Student: The target is a luciferase family protein from Nonomuraea: MASPQSASLERRASSLGQAVRHLQSWPSLTLIPTAAGAVFTSDGHEIVRLTGRSTARLHLTGPVIERLENALNACTHLDPESERGWVAISVETPLDLELFLALVSVAIKANDR

The starting antibody Fv, numbered sequentially along its heavy (HC) and light (LC) chains, is: VH: QVQLQESGPGLVAPSQSLSITCTVSGFSLTSYGVNWVRQPPGKGLEWLGMIFEDGSTLYNSALKSRLSISKDNSKSQVFLKMNSLHTDDTARYYCARDNRGSMKYWGQGTTLTVSS VL: DIVLTQSPASLSASVGETVTITCRASGNIEFVFAWYQQKQGKSPQLLVYYADKLADGVPSRFSGSGSGTQYSLKINSLQPDDFGSYYCQHLDFPTWTFGGGTKLEIK

Here is the predicted structure of the unmutated complex.
């Protein structure tokens, strides 16, 4: 009775949940619930903002965004953010998850001074 | 050391209002949110709501129309108010500090009895 | 709203046995899943957070597992101090919900 399509739908429907589970395993990050969702911090710096939707916001910092401009512009799932140093990313597919986790690692290092 | 302590009226008549105070020490209410949880006699735990560091709130949807949570950061106090009490609101009421989306530190609870 | 269905509601076991308590969610849990122990007359105590991480001071004979809609708490080699009630809990914006509880009694 369990079908491959059923398992695939569960994985796609929980891509945000998989992202949260990955970040929860990272010792440098702390989850702080908010009324809108959650925030992950590293040494008190906000790194990831989650609103309970499929979109996450990453604190890459201005210098990192400038340095990675060409790669970021090639990503169709990254949007400009009104808050300086932040980008929004959609986390809906397994490929989105891989990109998201890579960028979180970049954001942690960028905020580590 | 992190501590939370609830205090309330003990006994209240039906249709009246409840006010319970959670006094905290060992941490700042500007750094951590606080949850309210109740437990009727012989029954399980029921989440009531939460107040966050920034003062925003979330409530159990079934009780939202009757609940209000507020705090005074300078006095290290969180307040739970509940209107239109029923006998079904008889329970032990706990406050608990949020810790990464879980409740690591709990008060001992205070019992509320709603009876004529 | 996600409902947590916890089973069994009560369980009798002997010291030294291994028991498993389960918690089924009516929808995927995306943020936080935790387990609590409550001994008679005491406040609840956190056992497991993030589905499978042990809280500080919790013995390694406790373990949590699961993802999506299915979660389990396993207690190996039961000790006298392990008897009491167990609750699962989730946070999935915008609510925090407990399961109905499992009472673990000495046989």
């Amino acid at each position: 009775m369990a079908s491959p399509q059923s398992a695939s739908l569960e994985r796609r429907a929980s891509s945000l949940g998989q992202a949260v589970r990955h970040l929860q395993s990272w010792p440098s990050l702390t989850l702080i619930p908010t009324a809108a969702g959650a925030v992950f911090t590293s040494d008190g710096h906000e790194i990831v903002r989650l609103t309970g939707r499929s979109t996450a916001r990453l604190h890459l910092t201005g210098p990192v965004i400038e340095r990675l401009e060409n790669a970021l512009n090639a990503c169709t799932h990254l949007d400009p953010e009104s808050e300086r140093g932040w980008v929004a990313i959609s986390v809906e597919t397994p490929l989105d998850l891989e990109l998201f986790l890579a960028l979180v690692s970049v954001a942690i290092k960028a905020n580590d001074r | 050391q992190v501590q939370l302590q609830e205090s309330g009226p003990g006994l209240v008549a039906p249709s009246q209002s409840l006010s319970i105070t959670c006094t905290v020490s060992g941490f700042s209410l500007t750094s951590y949110g606080v949850n309210w949880v109740r437990q009727p006699p012989g029954k399980g735990l029921e989440w009531l709501g939460m107040i966050f560091e920034d003062g925003s709130t979330l409530y159990n949807s079934a009780l939202k129309s009757r609940l209000s949570i507020s705090k005074d950061n300078s006095k290290s106090q969180v307040f739970l108010k509940m209107n239109s009490l029923h006998t079904d609101d008889t329970a032990r009421y706990y406050c608990a500090r949020d810790n990464r989306g879980s409740m690591k530190y709990w008060g001992q609870g205070t019992t509320l009895t709603v009876s004529s | 709203d996600i409902v947590l269905t916890q089973s069994p509601a009560s369980l009798s076991a002997s010291v030294g046995e291994t028991v498993t308590i389960t918690c089924r969610a009516s929808g995927n849990i995306e943020f936080v899943f935790a387990w609590y122990q409550q001994k008679q007359g005491k406040s609840p105590q956190l056992l497991v957070y993030y589905a499978d991480k042990l809280a500080d001071g919790v013995p390694s004979r406790f373990s949590g597992s699961g993802s999506g809609t299915q979660y389990s708490l396993k207690i190996n080699s039961l000790q006298p101090d392990d008897f009491g009630s167990y609750y699962c809990q989730h946070l999935d914006f915008p609510t925090w919900t407990f399961g109905g509880g499992t009472k673990l009694e000495i046989k």

Tutor: All structures here are modeled, so every effect on binding is a prediction, not a measurement.

Student: What does LC F31→S, in CDR-L1, do?

Tutor: It is predicted to weaken binding greatly. The phenylalanine rests against target A38 and G52, while its backbone hydrogen-bonds to Q24. The variant cannot be placed reliably, but serine probably offers too little nonpolar surface.

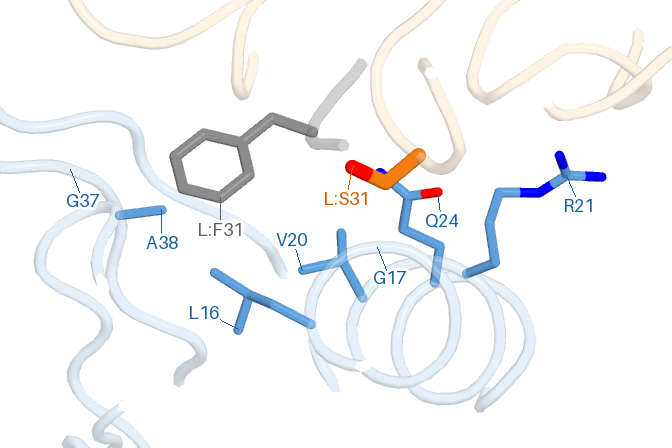
LC F31→S is overlaid on the earlier pose near target Q24 and A38, with the old side chain gray, the new orange and target residues blue. Throughout, dashed lines are the polar contacts of just the one model drawn; a bond that most other predictions lack is treated as absent in the text.

Student: And HC F52→Y, in CDR-H2?

Tutor: The calculation strongly disfavors it. Phenylalanine lies along target P33, T34 and A35. An added hydroxyl may be hard to accommodate there, though the new pose is uncertain.

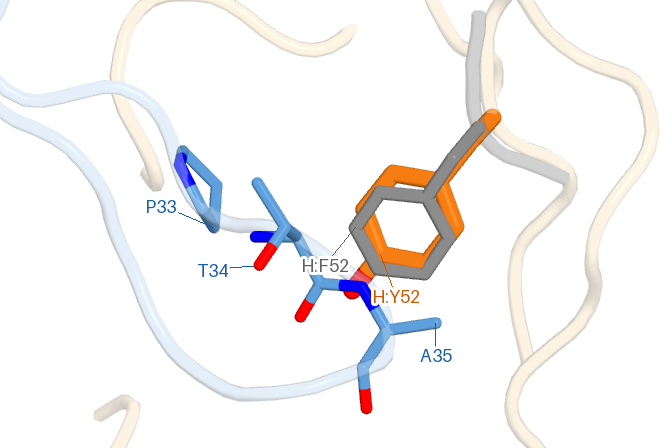
HC F52→Y is shown beside target P33, T34 and A35.

Student: What about LC L91→I, in CDR-L3?

Tutor: This variant is disfavored. Leucine touches target P33, and isoleucine's earlier branching might fit that ring less well. No dependable pose confirms this.

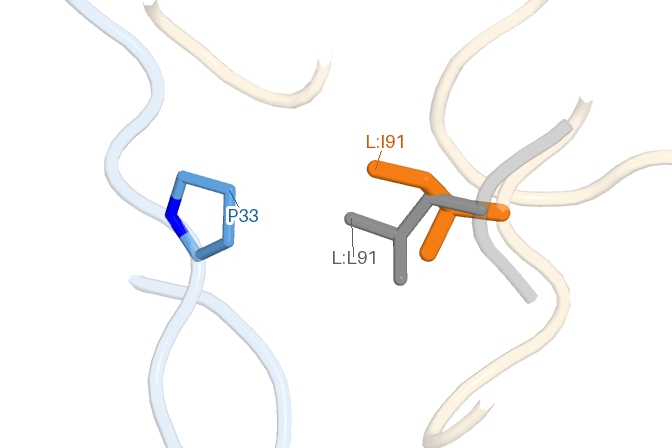
LC L91→I appears with target P33.

Student: How does HC F52→L fare?

Tutor: Binding is predicted to be much weaker. Its contacts are unresolved, but short, branched leucine may not follow target P33 through A35 as phenylalanine does.

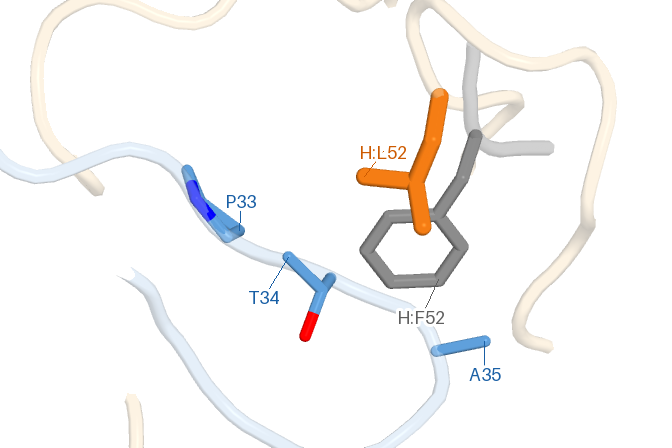
HC F52→L is drawn with target P33, T34 and A35.

Student: And LC Y50→W, in CDR-L2?

Tutor: The calculation disfavors it. Tyrosine leans against target Q24, where a larger ring may fit poorly, although tryptophan's placement is unclear.

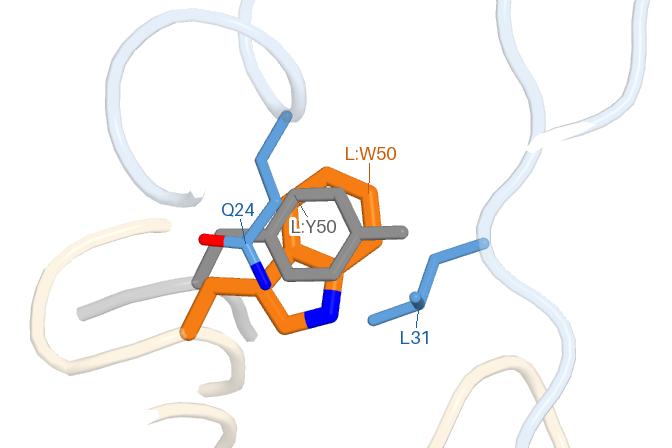
Target Q24 and L31 accompany LC Y50→W.

Student: What happens with LC D52→Y, in the same loop?

Tutor: It is predicted to weaken binding. Aspartate forms a salt bridge with target R21. Tyrosine's position is uncertain, but it has no charge to replace that pairing.

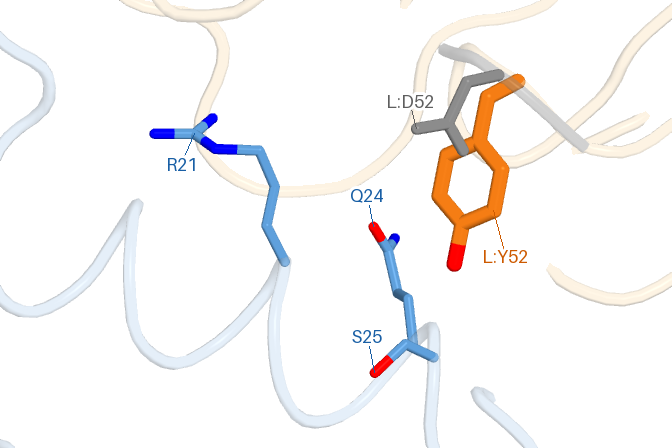
LC D52→Y appears near target R21, Q24 and S25.

Student: And LC W96→T, in CDR-L3?

Tutor: That is heavily disfavored. Tryptophan meets target P33, and aromatic faces generally suit proline rings. Small threonine probably loses that contact, though no reliable pose emerges.

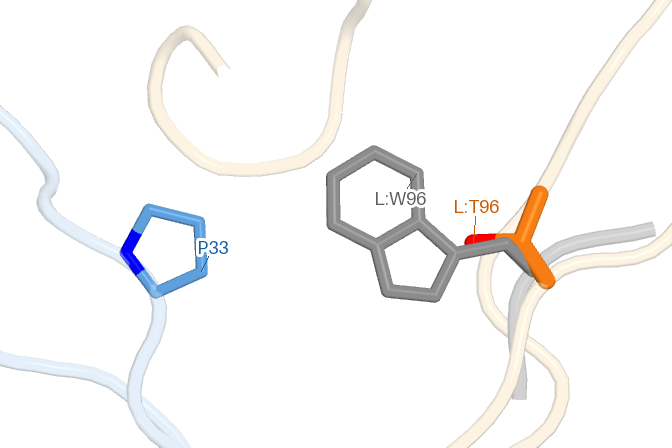
LC W96→T is overlaid on the earlier pose beside target P33.

Student: What about LC Y50→H?

Tutor: Weaker binding is predicted, without a clear pose. Since both smaller and larger rings are disfavored, tyrosine's particular shape or hydroxyl may suit the surface around target Q24.

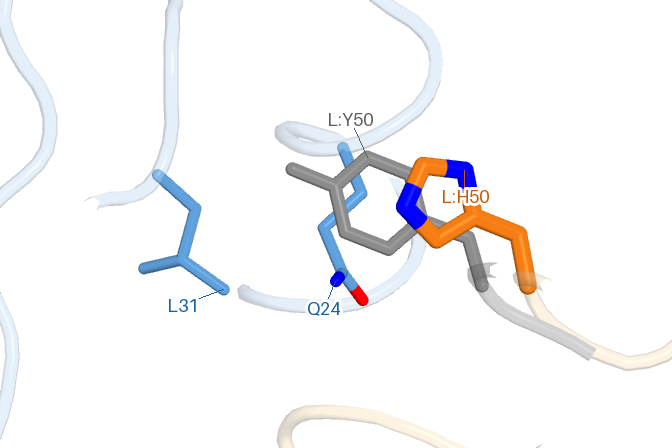
LC Y50→H is shown with target Q24 and L31.

Student: How about LC K53→T, in CDR-L2?

Tutor: It is disfavored. Lysine only grazes target S25 and the variant's geometry is unsettled, so the contacts do not explain this.

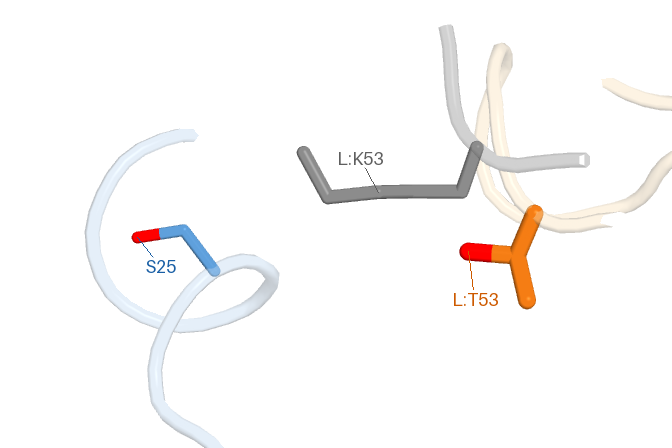
LC K53→T appears beside target S25.

Student: And LC D52→L?

Tutor: Predicted binding weakens. The pose is doubtful, but leucine, like tyrosine, cannot form a salt bridge with target R21. Together, the two substitutions suggest that the negative charge matters.

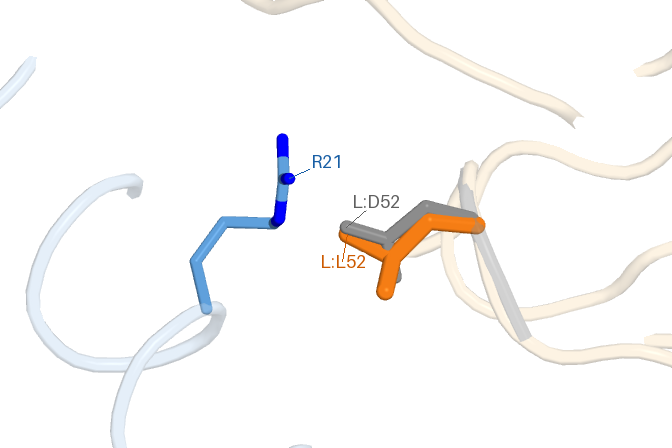
LC D52→L is overlaid on the earlier pose near target R21.

Student: What does LC A51→H, in CDR-L2, do?

Tutor: Predicted binding is essentially unchanged. Histidine rests against target R21, which alanine only brushes, but the added contact brings no evident benefit. The starting design remains the running best.

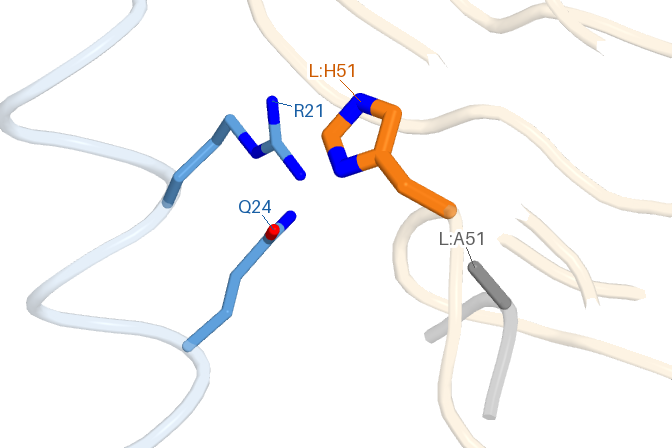
LC A51→H is drawn with target R21 and Q24.

Student: And LC L91→Y?

Tutor: It is predicted to strengthen binding greatly, and becomes the running best. Tyrosine keeps leucine's contact with target P33 and adds a hydrogen bond to the backbone of target G37. LC Y50 also gains one to the backbone of target L31. A ring for the proline plus a polar tip probably explains the advantage, as neither leucine nor isoleucine offers that combination.

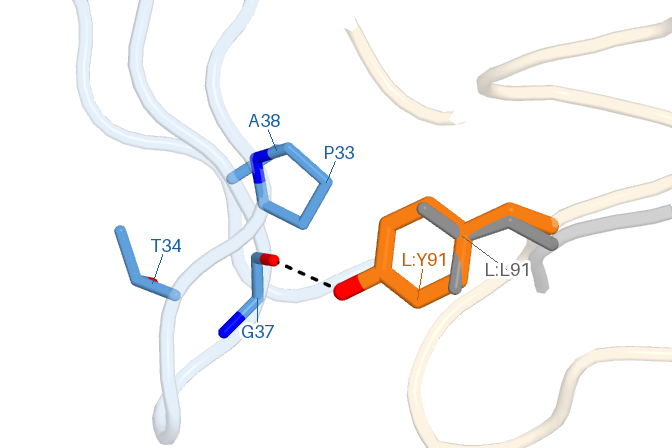
LC L91→Y appears with target P33, T34, G37 and A38.

Student: On that background, what about LC P94→G, in CDR-L3?

Tutor: The calculation favors it, and it is carried forward. Proline has no consistent target contact, and glycine merely skims target A35. Elsewhere, LC E30 trades packing against target G17 for a hydrogen bond to its backbone, LC F31 reaches target V20, and LC F93 leaves target A35 and A36 while gaining L16. Glycine's flexibility may let the neighboring residues settle differently.

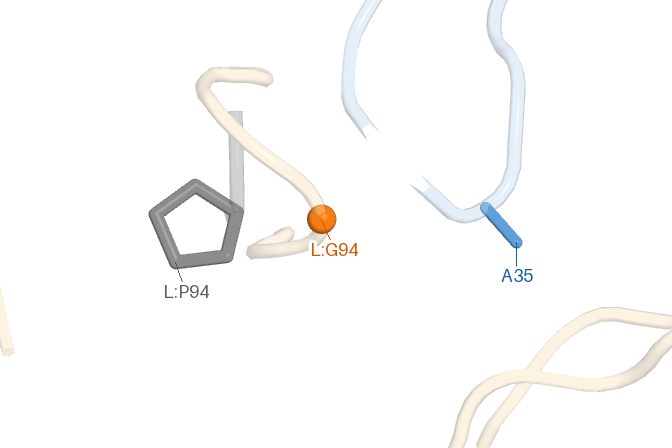
LC P94→G is shown near target A35.

Student: And HC G101→L, in CDR-H3?

Tutor: It is strongly disfavored against the running best. Glycine hardly reaches target P33, whereas leucine contacts L31, I32 and P33. However, HC R100 loses target T30, LC E30 loses target L16, and LC F31 loses target G37. The added bulk may push the partners out of their better arrangement.

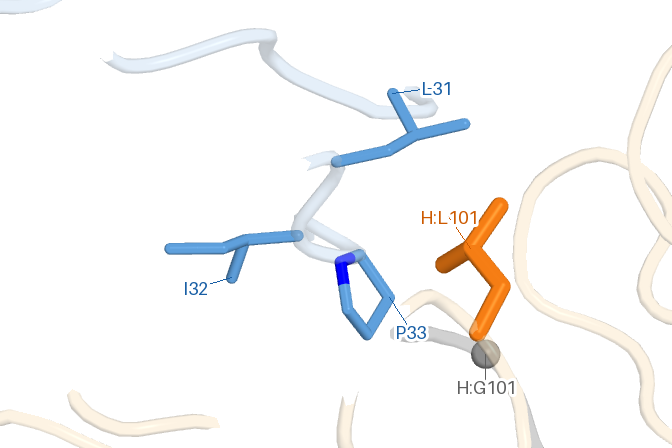
HC G101→L is drawn beside target L31, I32 and P33.

Student: How does HC F52→M fare?

Tutor: Stronger binding is predicted, so it joins the running best. Methionine keeps target T34 and A35 but gives up P33, which HC M50 now contacts. Its flexible, unbranched chain may fit where tyrosine and leucine do not. Those variants lack the two retained LC substitutions, however, so the background could also matter.

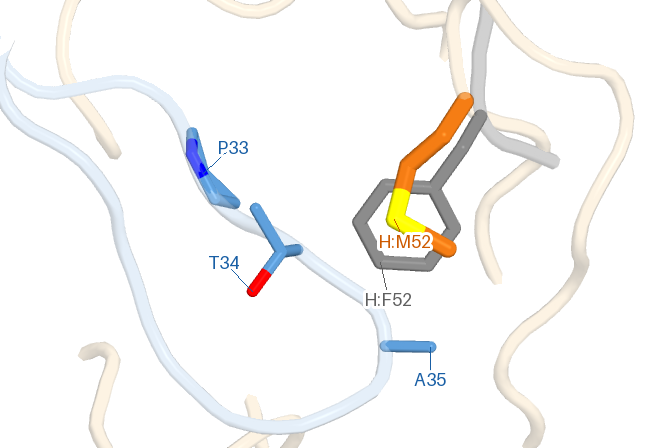
HC F52→M appears alongside target P33, T34 and A35.

Student: And LC F31→L?

Tutor: The calculation has no clear preference, so phenylalanine stays. Leucine preserves the backbone hydrogen bond to target Q24 but loses packing against V20, G37, A38 and L50, and LC E30 loses target L16. In possible compensation, LC F93 picks up target G37 and L50, and LC A51 meets target R21. Leucine's nonpolar bulk may distinguish it from serine, though their backgrounds differ.

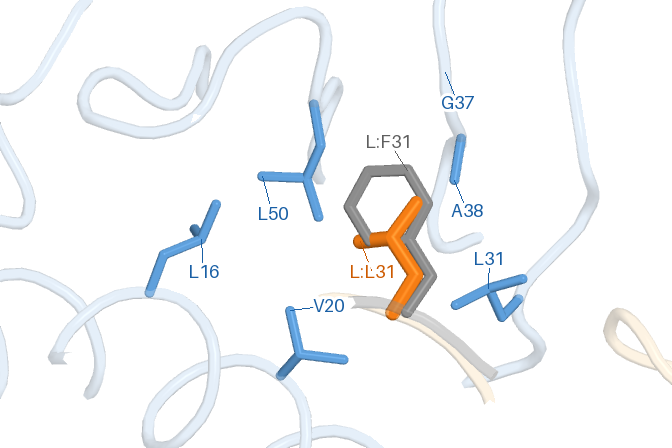
LC F31→L is shown with target V20, G37, A38 and L50.

Student: Which design is best overall?

Tutor: The one combining LC L91→Y, LC P94→G and HC F52→M, predicted to bind far more strongly than the start: VH: QVQLQESGPGLVAPSQSLSITCTVSGFSLTSYGVNWVRQPPGKGLEWLGMIMEDGSTLYNSALKSRLSISKDNSKSQVFLKMNSLHTDDTARYYCARDNRGSMKYWGQGTTLTVSS VL: DIVLTQSPASLSASVGETVTITCRASGNIEFVFAWYQQKQGKSPQLLVYYADKLADGVPSRFSGSGSGTQYSLKINSLQPDDFGSYYCQHYDFGTWTFGGGTKLEIK

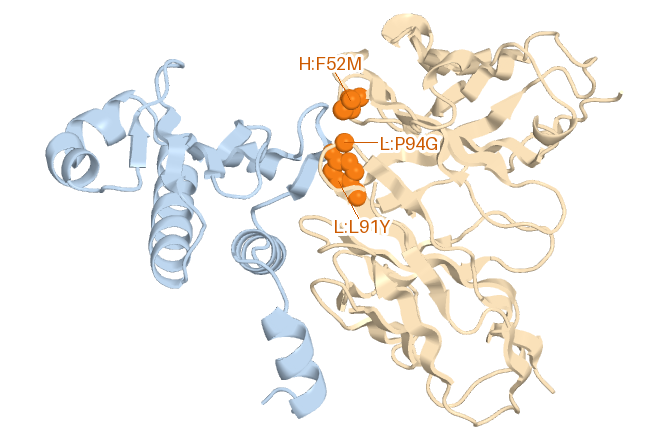
The final complex shows the target in pale blue, the binder in pale orange and side chains differing from the start as orange spheres.

Student: What does this target want from a binder?

Tutor: The predictions favor close coverage of target P33 through G37. LC Y91, LC W96, HC M50 and HC D98 surround the proline. Tyrosine suits LC 91, where it hydrogen-bonds to the backbones of target T34 and G37 in the final model, and a large aromatic suits LC 96. Flexible methionine is favored at HC 52, against target T34 and A35, as is glycine at LC 94.

Around that center, they favor a negative charge at LC 52 for target R21, tyrosine at LC 50 for target Q24 and L31, and a sizable hydrophobic side chain at LC 31. LC E30 forms a salt bridge with target R53, and LC F93 covers target L16 and T51 through R53, though no variant tests either position.

The calculation disfavors shrinking LC 31 or LC 96 to a small polar residue, removing the charge at LC 52, swapping the ring at LC 50, and placing isoleucine at LC 91 or threonine at LC 53. It also argues against tyrosine or leucine at HC 52, and against bulk at HC 101, where new contacts come at the expense of others.